The binder covered a surface of a bacterial acylphosphatase where a helix lies beside β-strands, presenting a mix of charged, aliphatic and aromatic side chains. The binder was a nanobody (VHH). All structures and binding outcomes here came from prediction, and none was measured.

Target sequence: MKKELSAIVSGRVQGVGFRYFICRKARTLNVFGWVKNRPDGKVEALIAGEEVDLERMSFELRQGPSGSRVDECELVWKPYTQSFTSFKVMH

Starting nanobody: EVQLQASGGGLVQAGGSLRLSCAASRSVSNIFSSGWYRQAPGKQRELVASIGQFGAAIYPDSVKGRFAISRDNAENTVYLQMNSLKPEDTAVYYCNTFLNGGRDFWGQGTQVTVSS

Modelled complex:
């Protein structure tokens, strides 16, 4: 069943390759959407795909790449409302 | 505040089965996922099973096909059925409930020991 996953990740998450890490995982899992750095130092993502693949993404978001520290990861399930065709790093 | 009580561990022969239970002290709303983790001496805690709000379950390859997570919302309980147990499954098992918004709760561990 397709869903959307909204994420806001806090900690040492900018400048450590976090967005690239998430983009790479999203391509491996064939999920789509976007990830961006926020002005407040957090990383934000909206990811669409199958529920099982989004659950796997949630653990990647909570762990982050080596060199990061995830202090908090806010995750929300949302209805599937958009048909994304790629996964993008947004600026 | 919600407390999680993990139970069902014990000593079992290789090839045997155990069923772990994680009971919440009250009903919990806004659950993102529930899961089981394990930690063997000298190792980091690792995910064993997770079940999402809508029932999709994920497992690492080390337990896939042998373990099954399920949820009973009427009993506020999450289960882990462990079959075909191996000595390498020996660990303390912890349950966790992860809420929307990022807060989580952990149960105390329950020891699982698998003898050869």
């Amino acid at each position: 069943m397709k869903k959307e996953l909204s994420a806001i990740v806090s900690g040492r998450v900018q400048g450590v390759g976090f967005r690239y890490f998430i983009c790479r995982k999203a391509r491996t899992l064939n999920v789509f959407g976007w990830v961006k750095n926020r002005p407040d130092g957090k990383v934000e993502a909206l990811i669409a795909g199958e529920e099982v693949d989004l659950e796997r993404m949630s653990f990647e978001l909570r762990q982050g790449p080596s060199g990061s520290r995830v202090d908090e990861c806010e995750l929300v399930w949302k209805p599937y409302t958009q048909s994304f065709t790629s996964f993008k790093v947004m600026h | 505040e919600v407390q999680l009580q993990a139970s069902g561990g014990g000593l079992v022969q290789a090839g045997g089965s155990l069923r772990l239970s994680c009971a919440a002290s009250r009903s919990v709303s806004n659950i993102f996922s529930s899961g089981w983790y394990r930690q063997a001496p000298g190792k980091q805690r690792e995910l064993v099973a997770s079940i999402g709000q809508f029932g999709a379950a994920i497992y690492p390859d080390s337990v896939k096909g042998r373990f099954a997570i399920s949820r009973d919302n009427a009993e506020n309980t999450v289960y882990l059925q462990m079959n075909s147990l191996k000595p390498e499954d020996t660990a303390v098992y912890y349950c966790n409930t992860f809420l929307n918004g990022g807060r989580d709760f952990w149960g105390q561990g329950t020891q699982v020991t698998v003898s050869s």

Residues are numbered sequentially along each chain, not by an antibody scheme. At the start, the nanobody's CDR2 and nearby framework lay along the target helix at Glu51, Val52, Glu55, Arg56 and Phe59. Three binder phenylalanines, one in each CDR, reached the target's strands around Leu75 and Trp77. Each variant was made from, and compared with, the best design so far, called the template.

## Variant 1: Phe32His

Binder Phe32, in CDR1, rested against target Leu5, Ser58, Leu75 and Trp77, and its backbone hydrogen-bonded to Trp77. Phe32His was predicted to weaken binding greatly. The variant could not be placed reliably on the target. Histidine is smaller and more polar than phenylalanine, and probably suited this largely hydrophobic patch poorly.

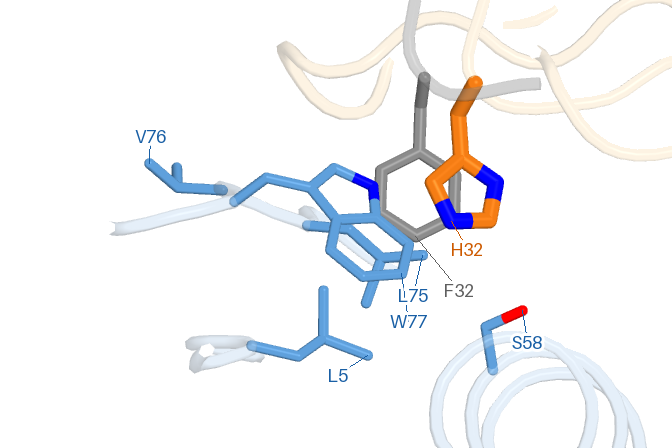
Phe32His, with the old side chain in gray, the new one in orange, and target Leu5, Ser58, Leu75, Val76 and Trp77 in blue. In every panel, a dashed line is a polar contact in that particular model; the text goes by what most predictions agree on, which may be fewer bonds.

## Variant 2: Phe32Tyr

Phe32Tyr added a hydroxyl to the binder ring that lay among target Leu5, Ser58, Leu75 and Trp77. In the prediction, it rendered the binder far less potent at binding the target. No trustworthy complex emerged. The site may have lacked either the room or a hydrogen-bonding partner for the hydroxyl.

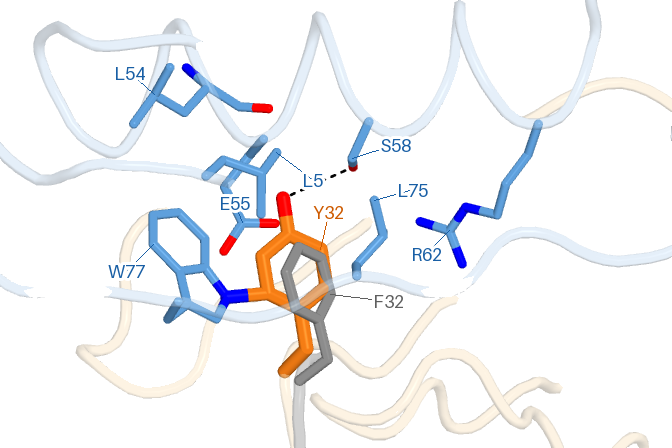
Phe32Tyr among target residues including Leu5, Ser58, Leu75 and Trp77.

## Variant 3: Gly52Arg

Binder Gly52, in CDR2, hydrogen-bonded through its backbone to target Glu55. Gly52Arg likely disfavored complex formation, by a large computed margin. The binding geometry was left uncertain. Although arginine could in principle pair with a nearby glutamate, the backbone's close approach to the helix probably left no space for so long a side chain.

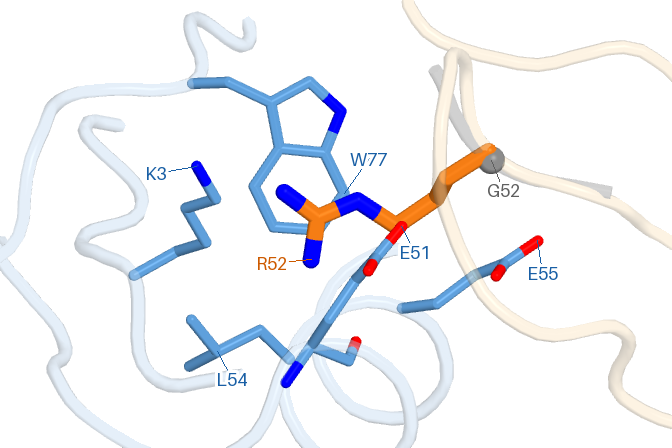
Gly52Arg laid onto the template's pose, with target Lys3, Glu51, Leu54, Glu55 and Trp77.

## Variant 4: Ile58Val

Binder Ile58, in CDR2, lay against Glu55, Arg56 and Phe59 of the target helix. Ile58Val, which removed one carbon, weakened predicted binding. Valine touched target Val52, Glu55 and Arg56 but no longer Phe59. Binder Lys64 also ceased to sit near the like charge of target Arg56, but any relief there apparently did not make up for the lost packing against the ring.

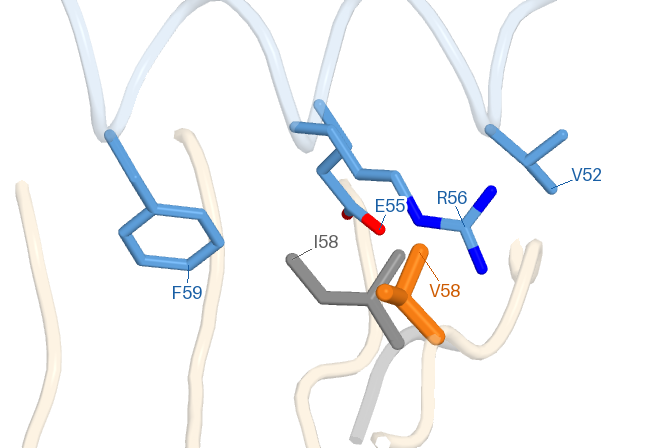
Ile58Val beside target Val52, Glu55, Arg56 and Phe59.

## Variant 5: Phe98Leu

Binder Phe98, in CDR3, contacted target Arg62 and Leu75. Phe98Leu left the modelled binder about as potent at binding as before, and the template was retained. Leucine kept the contact with Arg62 and lost the one with Leu75, suggesting that a smaller hydrophobic side chain could do most of the work here.

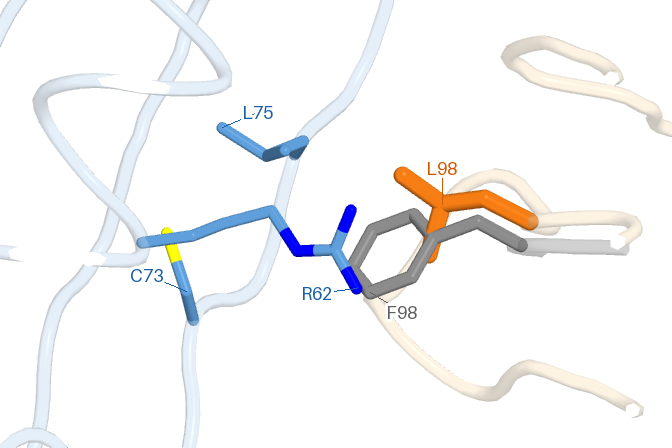
Phe98Leu with target Arg62, Cys73 and Leu75.

## Variant 6: Ile58Ala

Ile58Ala left only a methyl group where the binder had met target Glu55, Arg56 and Phe59. The change was predicted to disfavor complex formation. Alanine reached only Phe59. Elsewhere, binder Phe32 lost its hydrogen bond to target Trp77, and binder Gln53 and Phe54 lost contact with target Trp77 and Lys3, respectively. New contacts, including binder Pro60 on target Phe59, apparently could not replace the broader packing of isoleucine.

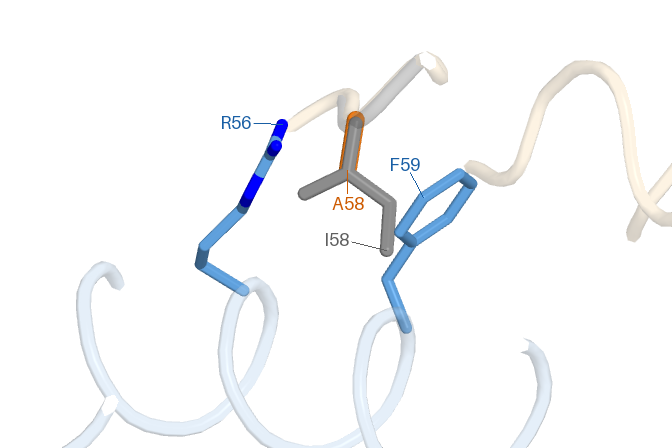
Ile58Ala with target Arg56 and Phe59, the template laid onto the variant's pose.

## Variant 7: Gly101Ser

Binder Gly101, in CDR3, only grazed target Glu72, Glu74 and Leu75. Gly101Ser strengthened predicted binding, and this variant became the template. Serine itself just brushed target Cys73 and Glu74, but its neighbor Asn100 gained a backbone-to-backbone hydrogen bond with target Leu75. The backbone bonds from binder Phe32 to target Trp77 and from binder Ala56 to target Glu51 were lost. Replacing a flexible glycine may have steadied the loop alongside the target strand.

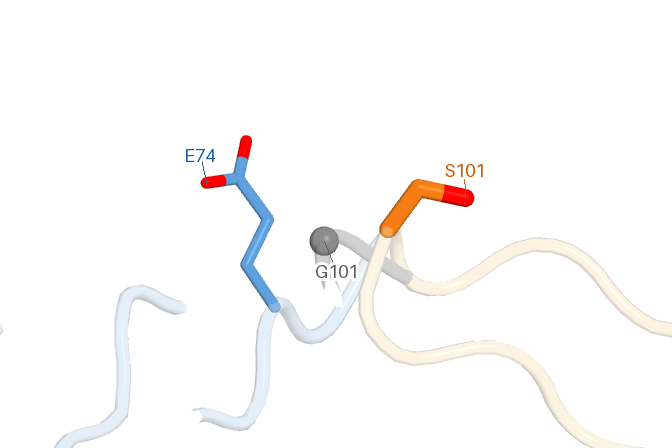
Gly101Ser next to target Glu74.

## Variant 8: Phe54Ala

Binder Phe54, in CDR2, nestled against target Lys3, Glu51 and Trp77. Phe54Ala was computed to render the binder much less potent at binding the target. Alanine made no lasting contact, and the nanobody shifted: its Phe32 left target Leu5 and Ser58, and its Leu47 moved from target Phe59 to Glu55. The ring at position 54 probably helped hold the whole binder in register.

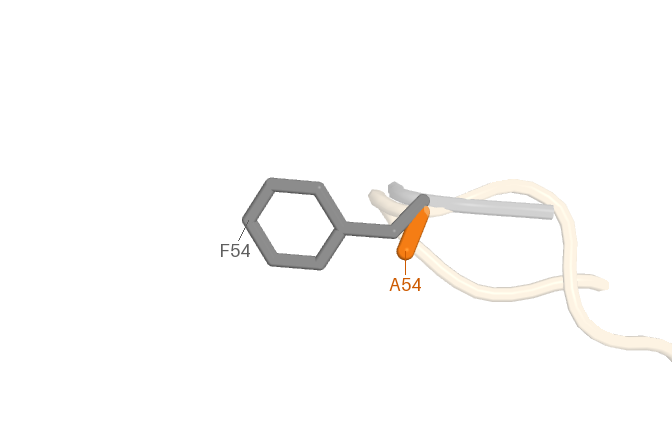
Phe54Ala, with the template laid onto the variant's pose and no target residue near enough to draw.

## Variant 9: Ser33Gly

Binder Ser33, in CDR1, made only glancing contact with target Glu55 and Arg62. Ser33Gly likely disfavored complex formation, and the predicted loss was large. No dependable placement was found. Such light contacts did not explain the result, though glycine may have loosened the loop that carried Phe32.

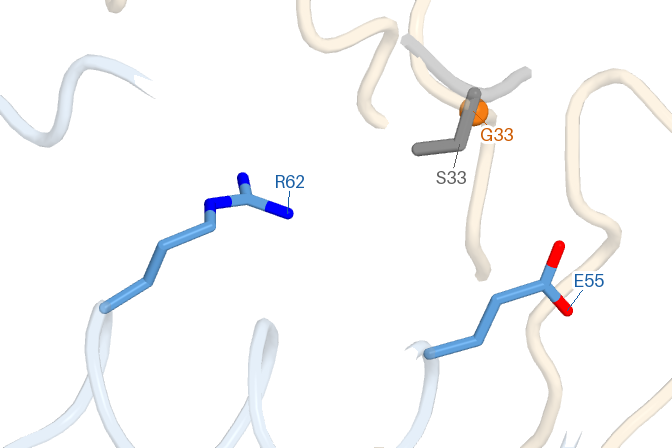
Ser33Gly near target Glu55 and Arg62.

## Variant 10: Ile58Phe

In the current template, binder Ile58 sat against target Glu55 and Arg56. Ile58Phe sharply weakened modelled binding. The ring touched only Arg56, and binder Ser50 lost its packing against target Phe59. Since valine and alanine had also fared worse, the position seemed to need isoleucine's particular size and shape as well as its hydrophobicity.

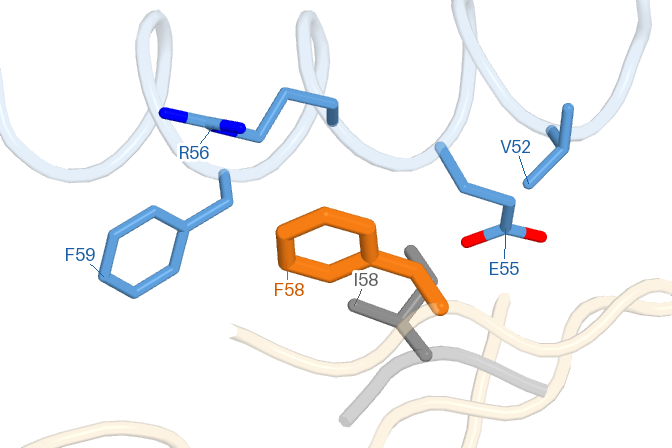
Ile58Phe beside target Val52, Glu55, Arg56 and Phe59.

## Variant 11: Phe32Asn

Phe32Asn put a small amide in place of the binder ring that contacted target Leu5, Ser58, Leu75 and Trp77. It was predicted to render the binder far less potent at binding. The nanobody adopted a different pose, with asparagine hydrogen-bonded to the backbone of target Leu75 and Trp77. Those polar bonds were apparently a poor exchange for burying a hydrophobic ring.

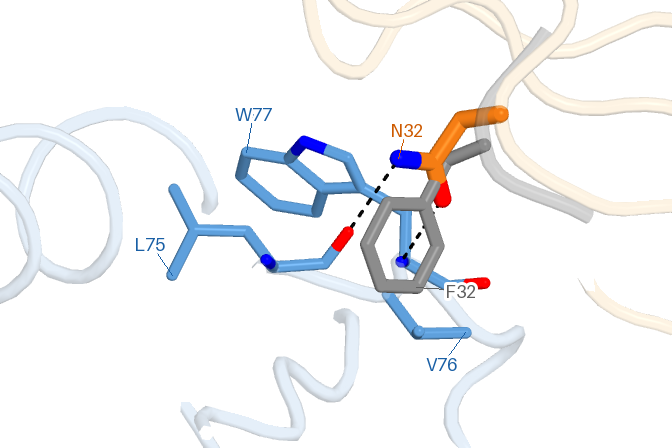
Phe32Asn with target Leu75, Val76 and Trp77, the template laid onto the variant's pose.

## Variant 12: Phe98Glu

Binder Phe98 now lay against target Arg62, Cys73 and Leu75. Phe98Glu was expected, from the computation, to disfavor complex formation strongly. The prediction settled on no reliable arrangement. A salt bridge to Arg62 was conceivable, but the tolerance of leucine and not glutamate suggested that this site called for nonpolar packing and that burying a charge was costly.

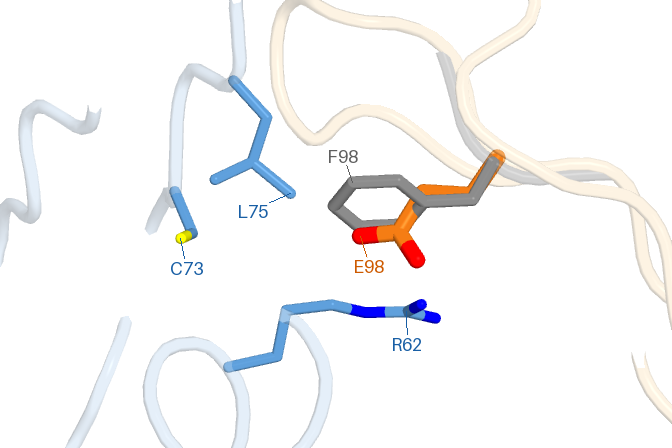
Phe98Glu laid onto the template's pose, with target Arg62, Cys73 and Leu75.

## Variant 13: Phe54Leu

Phe54Leu substituted an aliphatic side chain for the binder ring that met target Lys3, Glu51 and Trp77. It weakened predicted binding severely, and no convincing pose was obtained. Together with the alanine result, this suggested that a broad, flat ring was needed against the tryptophan and the carbon stems of the two charged residues.

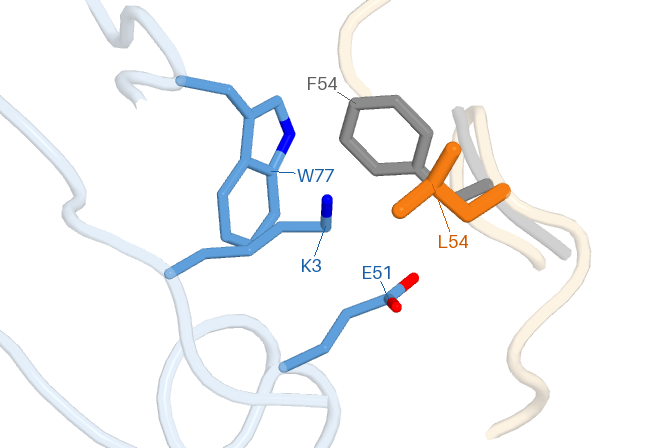
Phe54Leu laid onto the template's pose, with target Lys3, Glu51 and Trp77.

## Variant 14: Phe32Leu

Phe32Leu kept a hydrophobic residue at the binder position facing target Leu5, Ser58, Leu75 and Trp77. In the model, it made the binder much less potent at binding the target. The variant's position could not be established. With histidine, tyrosine and asparagine also disfavored, the site probably required both the shape and the nonpolar character of phenylalanine.

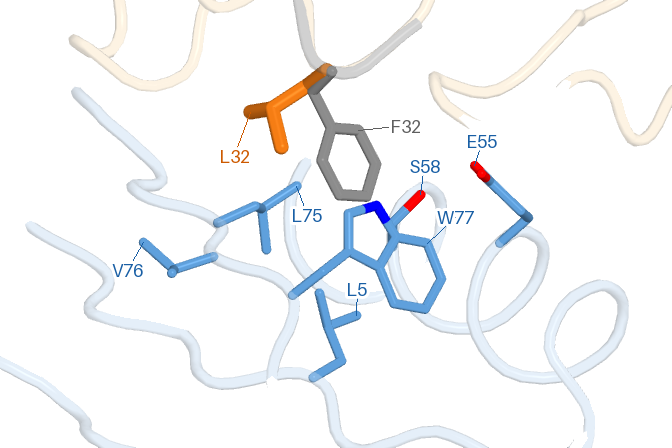
Phe32Leu among target residues including Leu5, Ser58, Leu75 and Trp77.

## Variant 15: Ser101Val

Binder Ser101 lightly touched target Cys73 and Glu74. Ser101Val was predicted to leave complex formation essentially unaffected, so serine stayed in the template. Valine merely skimmed Glu74. The earlier gain at this position therefore seemed to owe more to replacing glycine than to serine's hydroxyl.

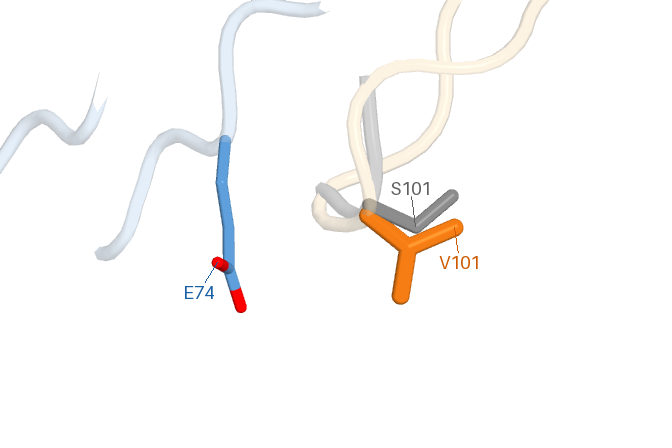
Ser101Val next to target Glu74.

## Variant 16: Asp104Gln

Binder Asp104, in CDR3, had no consistent contact with the target. Asp104Gln strengthened computed binding and joined Gly101Ser in the template. Glutamine made only marginal contact with target Arg62, too little to explain the gain. Simple charge pairing did not explain it either, since the change removed a negative charge near an arginine.

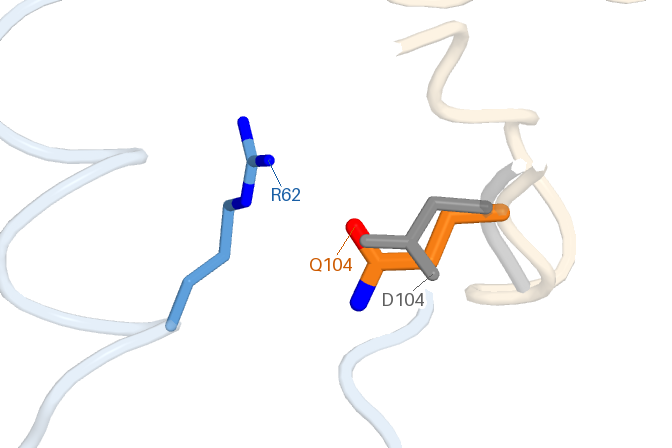
Asp104Gln near target Arg62.

## Variant 17: Gln53Pro

Binder Gln53, in CDR2, leaned on target Trp77. Gln53Pro was predicted to render the binder more potent at binding the target, and it was kept. Proline still rested on Trp77. Binder Phe32 added contact with target Val76 and recovered its backbone hydrogen bond to Trp77, while binder Ser50 regained a hydrogen bond to target Glu55. Binder Asn100 lost a hydrogen bond to the backbone of target Leu75, although the bond between their backbones remained. Proline may have stiffened CDR2 in a shape that suited the surface.

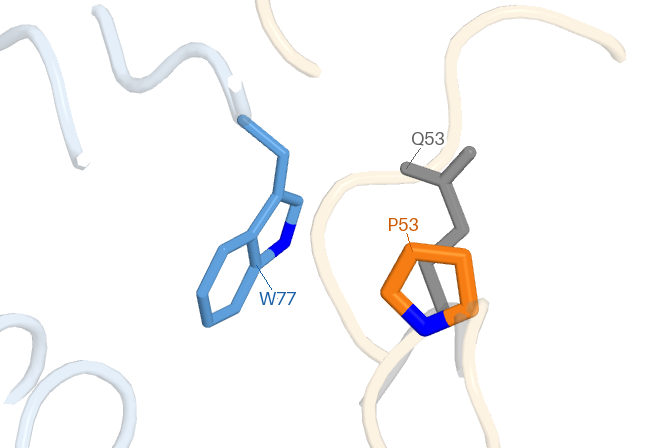
Gln53Pro against target Trp77.

## The resulting design

The best design was Gln53Pro+Gly101Ser+Asp104Gln. Its predicted binding was far better than that of the starting nanobody, and its interface was modelled with confidence.

Final nanobody: EVQLQASGGGLVQAGGSLRLSCAASRSVSNIFSSGWYRQAPGKQRELVASIGPFGAAIYPDSVKGRFAISRDNAENTVYLQMNSLKPEDTAVYYCNTFLNSGRQFWGQGTQVTVSS

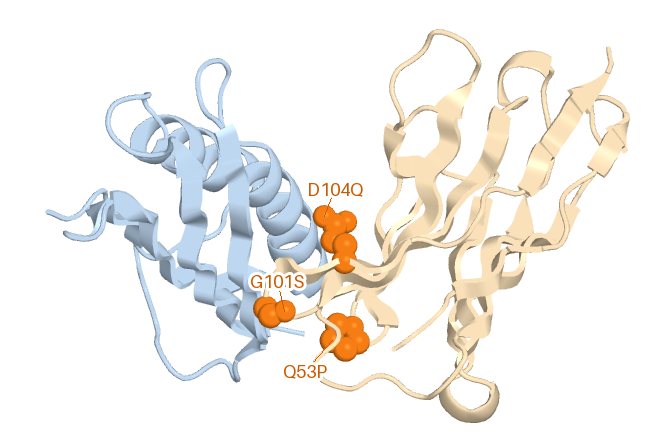
The whole complex, with the target in pale blue, the binder in pale orange and the side chains of Gln53Pro+Gly101Ser+Asp104Gln as orange spheres.

The predictions favored phenylalanine at binder positions 32 and 54, both bearing on target Trp77, and isoleucine at 58 against the target helix. Binder position 98 accepted either phenylalanine or leucine beside target Arg62. Binder Ser50 and the backbones of Ile51 and Gly52 supplied hydrogen bonds to target Glu55. The predicted gains came from around these anchors, with proline at 53, serine at 101 (where valine did about as well) and glutamine at 104.

The predictions argued against replacing binder Phe32 or Phe54 even with similar residues, against shrinking or enlarging Ile58, and against glycine at 33. They also disfavored arginine at 52 and glutamate at 98, even though the target offered an opposite charge near each.